# Side-chain replacements in a minibinder against a clostridial DUF3788 protein

The target was a DUF3788 domain-containing protein from Clostridia, possibly represented by a single domain.

Target sequence: MNWNELFDSGNQPDMEQIGDYVASSLWDDLCSHLEQEYKTVPKIEYSRCSMQPGWNVKYKKGGRALCTLYPAEGYYTCMVSIGSREAVEAEMLLEACTRYVKELYHNAGCLNGSRWLMIDVTDGDILTDVMELIGTRVQKKAGVAGKAAL

Starting binder sequence: MEISEEELEKIAEDIYYLAKMYFYQFEDEYGKEFDFSEKEKKKLKEVIKSQIRKYIKEGGIGIEDFKLSGYPNKVLEEILKIAFEEAIKLLQ

Predicted structure:
């Protein structure tokens, strides 16, 4: 049974139910990493986009999107945006990434200065790449939320 | 090749929701959600439909090129860029 048949828009799952459906330690590892490393909590939202329908999991930190997670059976897709602010750091990290992630980045179109990466997380090497790329989205400096003229 | 109004409406609806998925990534930059009234949604869909008609009329592009299946192709990326420009205008 596919994801949006099991949990339609009127039947929101909790994080335990999502994790049980995904049935992958790579899911638990990423969610724990995001929550512990960045002190953030998941937000479960419903997508009406036919490309990625159903309930997904969003993480934000400091007003910036870190990623969106789309559940599947035995794996998940992680969407990460790499904008102009983090592009140089991301491109340096890509040298050590899997061929899969490198190709996704180089083939991604640029929308308003940002690439979006739809990464299928199917093994630990890809998970490492995802964690590194999400890290580029996090500001290490205080108080930059665009309060001055950005 | 021609597209029926029903097919065009369905495809434009799908592309509108794909565009909203993209717009979410920029909400912090604008300090608000990209949430559109039905009137604004209609305006965005008309822009999308116009681009679809243009690509079909100019040839080499069929209805299957606008169906969402994995990563957006270059035609869809161009449409998304134009939709984003219109969305920014509607929110200003």
């Amino acid at each position: 049974m596919n994801w949006n048949e099991l949990f339609d828009s009127g039947n929101q799952p909790d994080m335990e139910q999502i994790g049980d459906y995904v049935a992958s330690s790579l899911w638990d590892d990423l969610c724990s990493h995001l929550e512990q490393e960045y002190k953030t909590v998941p937000k479960i939202e419903y997508s009406r986009c036919s490309m990625q329908p159903g309930w997904n999991v969003k993480y934000k930190k400091g007003g910036r999107a870190l990623c969106t997670l789309y559940p599947a059976e035995g794996y998940y897709t992680c969407m990460v945006s790499i904008g102009s602010r983090e592009a140089v750091e991301a491109e340096m990290l890509l040298e050590a990434c899997t061929r899969y992630v490198k190709e996704l980045y180089h083939n991604a179109g640029c929308l308003n200065g940002s690439r979006w990466l739809m990464i299928d997380v199917t093994d630990g090497d890809i998970l490492t790449d995802v964690m590194e790329l999400i890290g580029t989205r996090v500001q290490k400096k205080a108080g930059v939320a665009g309060k001055a003229a950005l | 090749m021609e597209i029926s109004e029903e097919e065009l409406e369905k495809i434009a609806e799908d592309i509108y929701y794909l565009a909203k998925m993209y717009f979410y990534q920029f909400e912090d930059e604008y300090g608000k959600e990209f949430d559109f009234s039905e009137k604004e949604k209609k305006k965005l869909k008309e822009v999308i439909k116009s681009q679809i008609r243009k690509y079909i009329k100019e040839g080499g592009i069929g209805i299957e090129d606008f169906k969402l299946s994995g990563y957006p192709n270059k035609v869809l990326e161009e449409i998304l860029k134009i939709a984003f420009e219109e969305a920014i205008k509607l929110l200003q």

All structures and binding effects described here came from computation rather than measurement.

## Tyr22Val

Replacing Tyr22 with valine in the binder's first helix was predicted to be beneficial. The tyrosine had rested against target Leu111 and Trp116. Valine kept only Trp116, but binder Phe23 now reached Leu111 and binder Leu80 reached Trp116. A smaller side chain may have let its neighbours settle onto this hydrophobic patch. The variant became the incumbent, the best design so far.

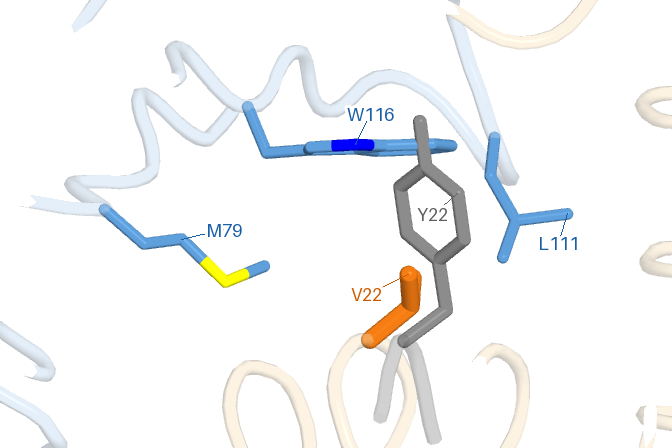
Tyr22Val beside target Met79, Leu111 and Trp116, with the old side chain gray, the new one orange and target residues blue. In every panel, a dashed line is a polar contact in that particular model; the text counts only contacts that most of the models share.

## Leu18Tyr

Predicted affinity increased sharply with Leu18Tyr, one turn earlier in the helix. In the incumbent, leucine only grazed target Cys49 and Met51. Tyrosine packed against both and against Trp116, to which it also hydrogen-bonded, suggesting that the site suited a longer, aromatic side chain with a polar tip. Binder Asp14 lost its hydrogen bonds to target Ser50, while binder Asp28 gained a salt bridge with target Arg137. Tyr18 was carried forward.

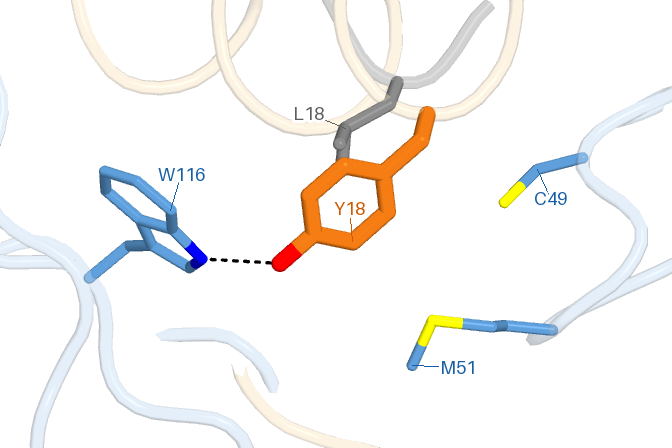
Leu18Tyr with target Cys49, Met51 and Trp116.

## Tyr17Asp

The neighbouring replacement Tyr17Asp was predicted to diminish binding greatly. Tyrosine had lain against Arg48 and Cys49 in a target loop; aspartate retained only Cys49, and the binder shifted. Although its charge might seem to suit arginine, the short aspartate formed no salt bridge and probably could not replace the ring's broad surface. The incumbent stood.

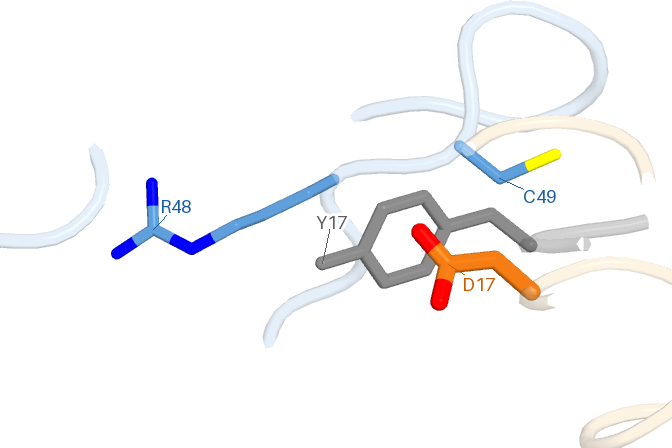
Tyr17Asp with target Arg48 and Cys49.

## Tyr24Phe

Tyr24Phe, also in the first helix, scored far below the incumbent and was discarded. Tyrosine had packed against target Lys58, Lys60 and Ala65, whereas phenylalanine merely brushed Ala65 and the binder moved. Since the residues differ only by a hydroxyl, that group may have helped seat the ring beside the lysines, although no hydrogen bond from it was identified.

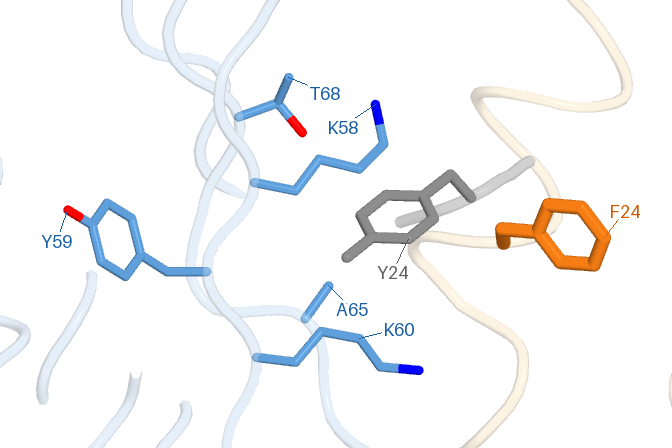
Tyr24Phe with target Lys58, Tyr59, Lys60, Ala65 and Thr68.

## Val22Phe

Returning a ring to binder position 22 with Val22Phe was predicted to be strongly deleterious. Phenylalanine touched target Met79 and Trp116, as the incumbent's valine did. However, hydrogen bonds from binder Tyr18 to target Trp116 and from binder Gln25 to target Thr68 disappeared, along with the salt bridge to Arg137. As with the original tyrosine, bulk here probably disturbed the surrounding fit. Valine stayed.

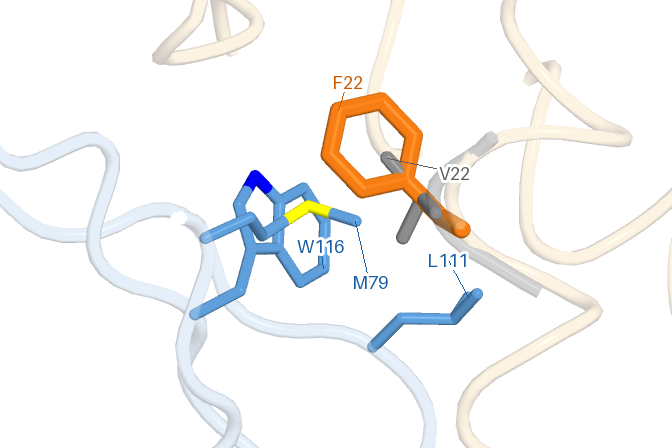
Val22Phe with target Met79, Leu111 and Trp116.

## Tyr17Thr and Gly70Ser

Combining Tyr17Thr with Gly70Ser, in a binder loop, markedly decreased predicted affinity, and neither was kept. Threonine held target Cys49 but lost Arg48. Serine skimmed target Met51, as glycine had, and also Met118. The missing Arg48 contact echoed the aspartate variant, but the two replacements' effects could not be separated.

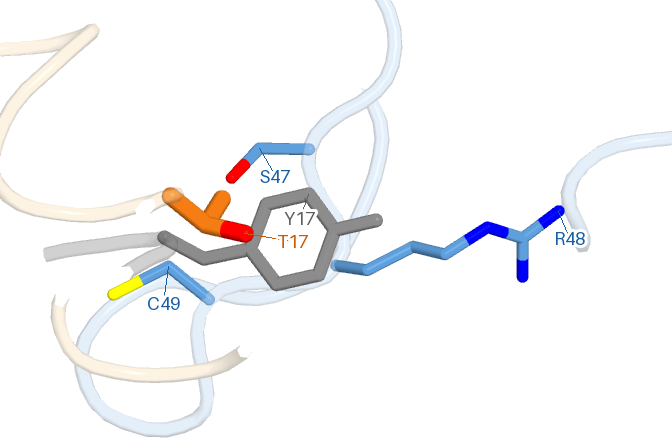
Tyr17Thr with target Ser47, Arg48 and Cys49.

## Asp35Lys and Glu77Leu

The variant pairing Asp35Lys, in a binder loop, with Glu77Leu, in the third helix, scored above the incumbent and succeeded it. Asp35 had lacked a stable target contact, and lysine brought a like charge near target Lys43, hardly an obvious advantage. Leu77 kept the glutamate's packing against target Gly109 but gave up its hydrogen bond to the Cys110 backbone. Meanwhile, binder Tyr71 gained packing and a hydrogen bond with the Gly109 backbone, and binder Met21 reached target Met79. These adjustments may have outweighed the losses, though neither replacement could be credited alone.

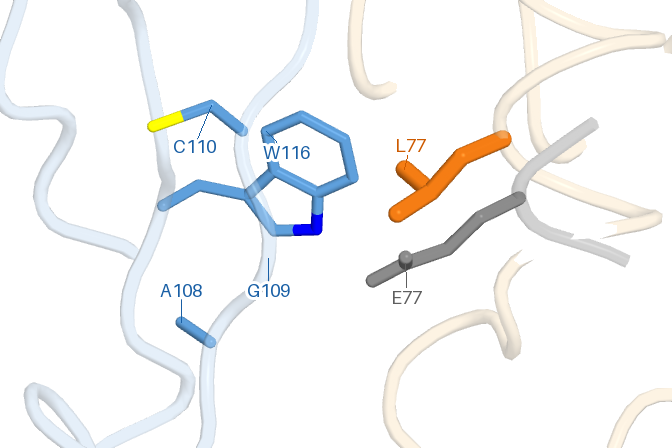
Glu77Leu with target Ala108, Gly109, Cys110 and Trp116.

## Tyr24Trp

Enlarging the binder's ring through Tyr24Trp was predicted to diminish binding. Tryptophan added target Lys60 to the Lys58 and Ala65 contacts that tyrosine made in this incumbent, but binder Met21 lost target Met79. The larger ring may have gained local contact at the expense of packing nearby. Tyrosine was retained.

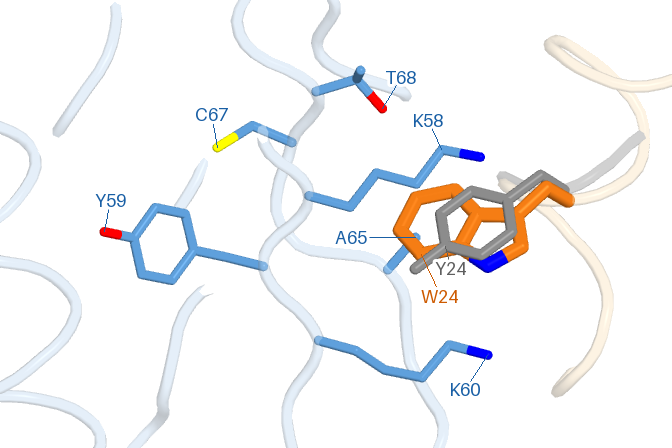
Tyr24Trp with target Lys58, Tyr59, Lys60, Ala65, Cys67 and Thr68.

## Gln25Gly

Predicted affinity decreased with Gln25Gly, leaving the incumbent in place. From the first helix, glutamine had hydrogen-bonded to Thr68 and Ser81 on the target's strands and packed against Met79 and Ser81. Glycine preserved only the backbone hydrogen bond to target Arg137. The loss of an amide well matched to those hydroxyls probably mattered, and glycine also tends to destabilize helices.

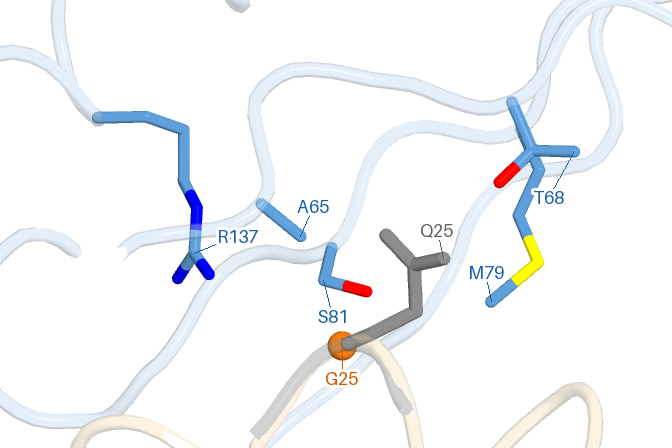
Gln25Gly with target Ala65, Thr68, Met79, Ser81 and Arg137.

## Tyr17Asp and Lys20Leu

Together, Tyr17Asp and Lys20Leu in the first helix were predicted to be deleterious and were not adopted. Aspartate again kept target Cys49 without Arg48, while neither lysine nor leucine at position 20 engaged the target consistently. Removal of the ring at position 17 was the likelier cause.

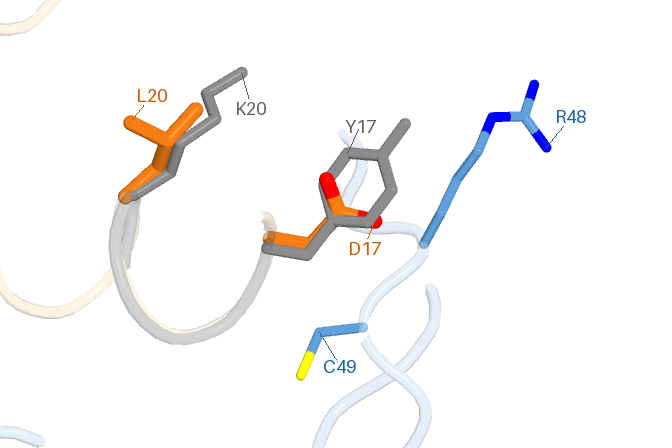
Tyr17Asp and Lys20Leu with target Arg48 and Cys49.

## Tyr24Trp and Tyr71Gln

Tyr24Trp combined with the binder loop replacement Tyr71Gln was predicted to be roughly neutral, so the incumbent remained. Trp24 again added target Lys60. Tyr71 had contacted target Ala108, Gly109 and Trp116, with a hydrogen bond to the Gly109 backbone; glutamine lay against Leu104 and Asn107 instead. Because Tyr24Trp alone had scored below the same incumbent, glutamine may have compensated, suggesting some tolerance at position 71.

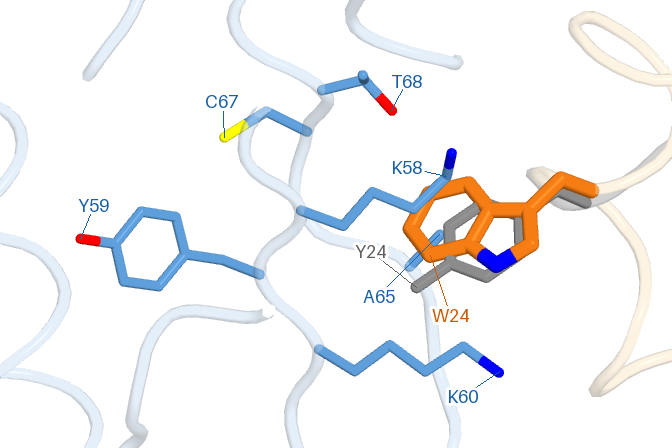
Tyr24Trp with target Lys58, Tyr59, Lys60, Ala65, Cys67 and Thr68.

## Tyr17Asp

Introduced alone into the current incumbent, Tyr17Asp scored far below it and was dropped. Contact with target Arg48 vanished once more, and binder Phe26 lost target Trp116. Binder Asp14 regained a hydrogen bond to the target's Ser50 backbone, apparently without making up the deficit. The milder decline with Lys20Leu present suggested partial compensation by that leucine, although it had no steady target contact to explain this.

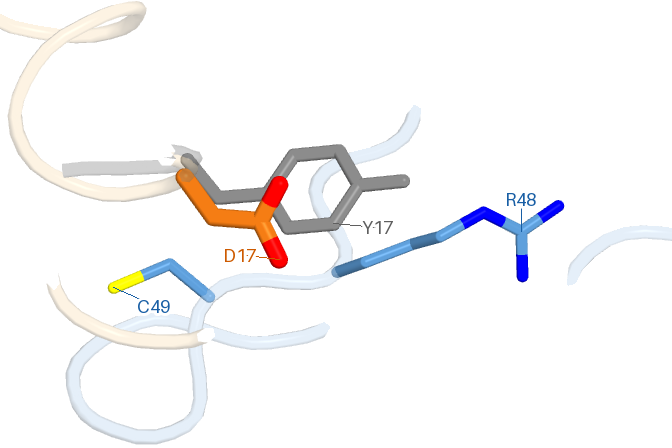
Tyr17Asp with target Arg48 and Cys49.

## Tyr17Ser and Lys81Tyr

A large decrease in predicted affinity followed Tyr17Ser with Lys81Tyr, in the binder's third helix. Serine, like the other small residues at position 17, retained target Cys49 and lost Arg48. Tyr81 packed against target Leu111 just as lysine had. Either replacement could have contributed, and neither was carried forward.

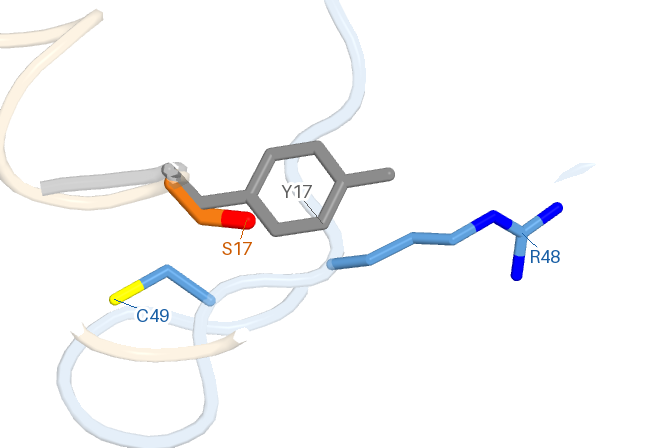
Tyr17Ser with target Arg48 and Cys49.

## Phe84Tyr

Adding a hydroxyl in the third helix with Phe84Tyr was predicted to be strongly deleterious. Phenylalanine had only grazed target Asn112, while tyrosine packed against both Leu111 and Asn112. Binder Tyr71 lost its packing against target Gly109, but the contacts did not clearly account for so large a decline. Phe84 stayed.

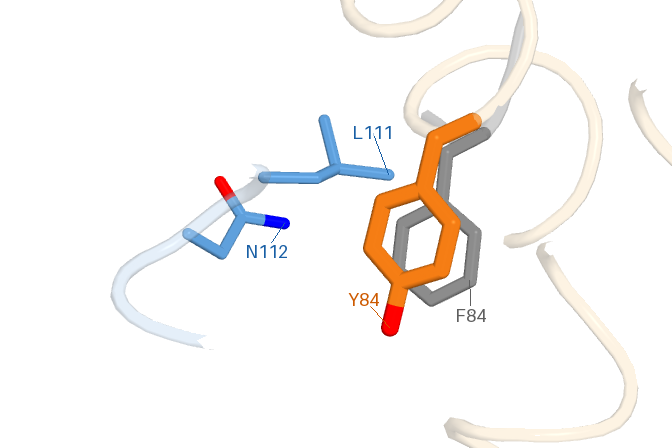
Phe84Tyr with target Leu111 and Asn112.

## Gly59Glu

Gly59Glu, in the binder's second helix, scored below the incumbent and was set aside. Neither residue made lasting contact with the target, yet binder Tyr18, Met21 and Phe26 lost target Met51, Met79 and Trp116, respectively. The effect was presumably indirect, perhaps arising from a change in the binder's own fold.

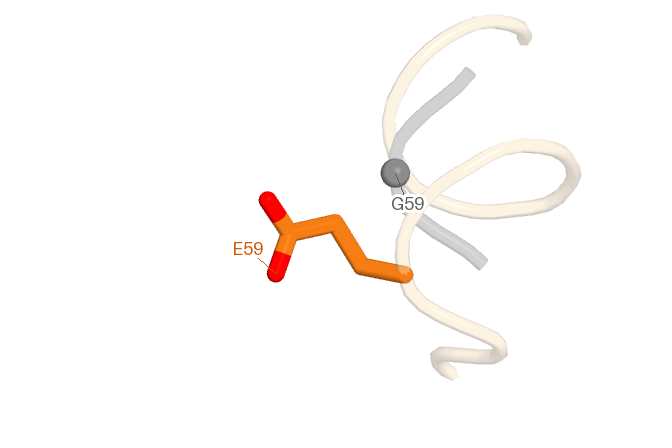
Gly59Glu, with no target residue near enough to be drawn.

## Lys81Leu

Lys81Leu, in the third helix, was predicted to diminish binding severely and was not retained. Both side chains packed against target Leu111, so the contacts left the result unexplained. A more hydrophobic residue brought no predicted advantage, even beside a hydrophobic partner.

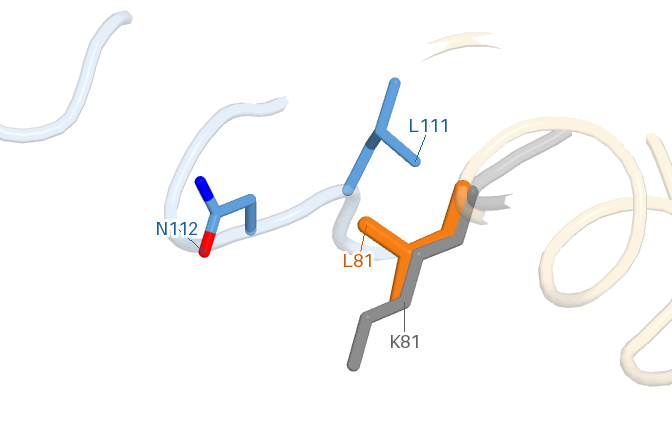
Lys81Leu with target Leu111 and Asn112.

## The final design and the target's preferences

The best design overall carried Leu18Tyr, Tyr22Val, Asp35Lys and Glu77Leu. It scored far above the starting binder, and its interface was predicted with confidence.

Final binder sequence: MEISEEELEKIAEDIYYYAKMVFYQFEDEYGKEFKFSEKEKKKLKEVIKSQIRKYIKEGGIGIEDFKLSGYPNKVLLEILKIAFEEAIKLLQ

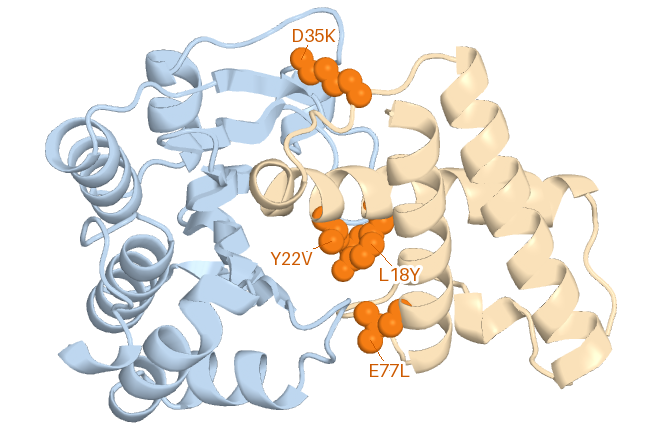
The whole final complex, with the target pale blue, the binder pale orange and side chains differing from the start shown as orange spheres.

The predictions favored an interface carried mainly by the binder's first helix. They preferred tyrosine at position 17 against target Arg48 and Cys49, and tyrosine at 18 to pack against Cys49, Met51 and Trp116 while hydrogen-bonding to the last. Position 22 suited a compact valine against Trp116. Position 24 favored tyrosine over phenylalanine or tryptophan beside target Lys58 and Ala65, and position 25 favored glutamine's bonds to target Thr68 and Ser81.

Other modelled contacts were never varied directly: binder Met21 and Phe26 supplied hydrophobic packing, while Glu27, Asp28 and Glu29 formed salt bridges with a basic patch of target Lys60, Arg64 and Arg85. In the third helix, the predictions favored keeping Lys81 and Phe84, and supported Leu77 only as tested, together with Lys35.

The predictions argued against small residues at binder position 17, aromatic bulk at 22, glycine at 25, glutamate at 59, leucine at 81 and tyrosine at 84. They also cautioned against prizing an added contact for its own sake, since hydrogen bonding between binder Asp14 and target Ser50 repeatedly returned in variants that scored below the incumbent.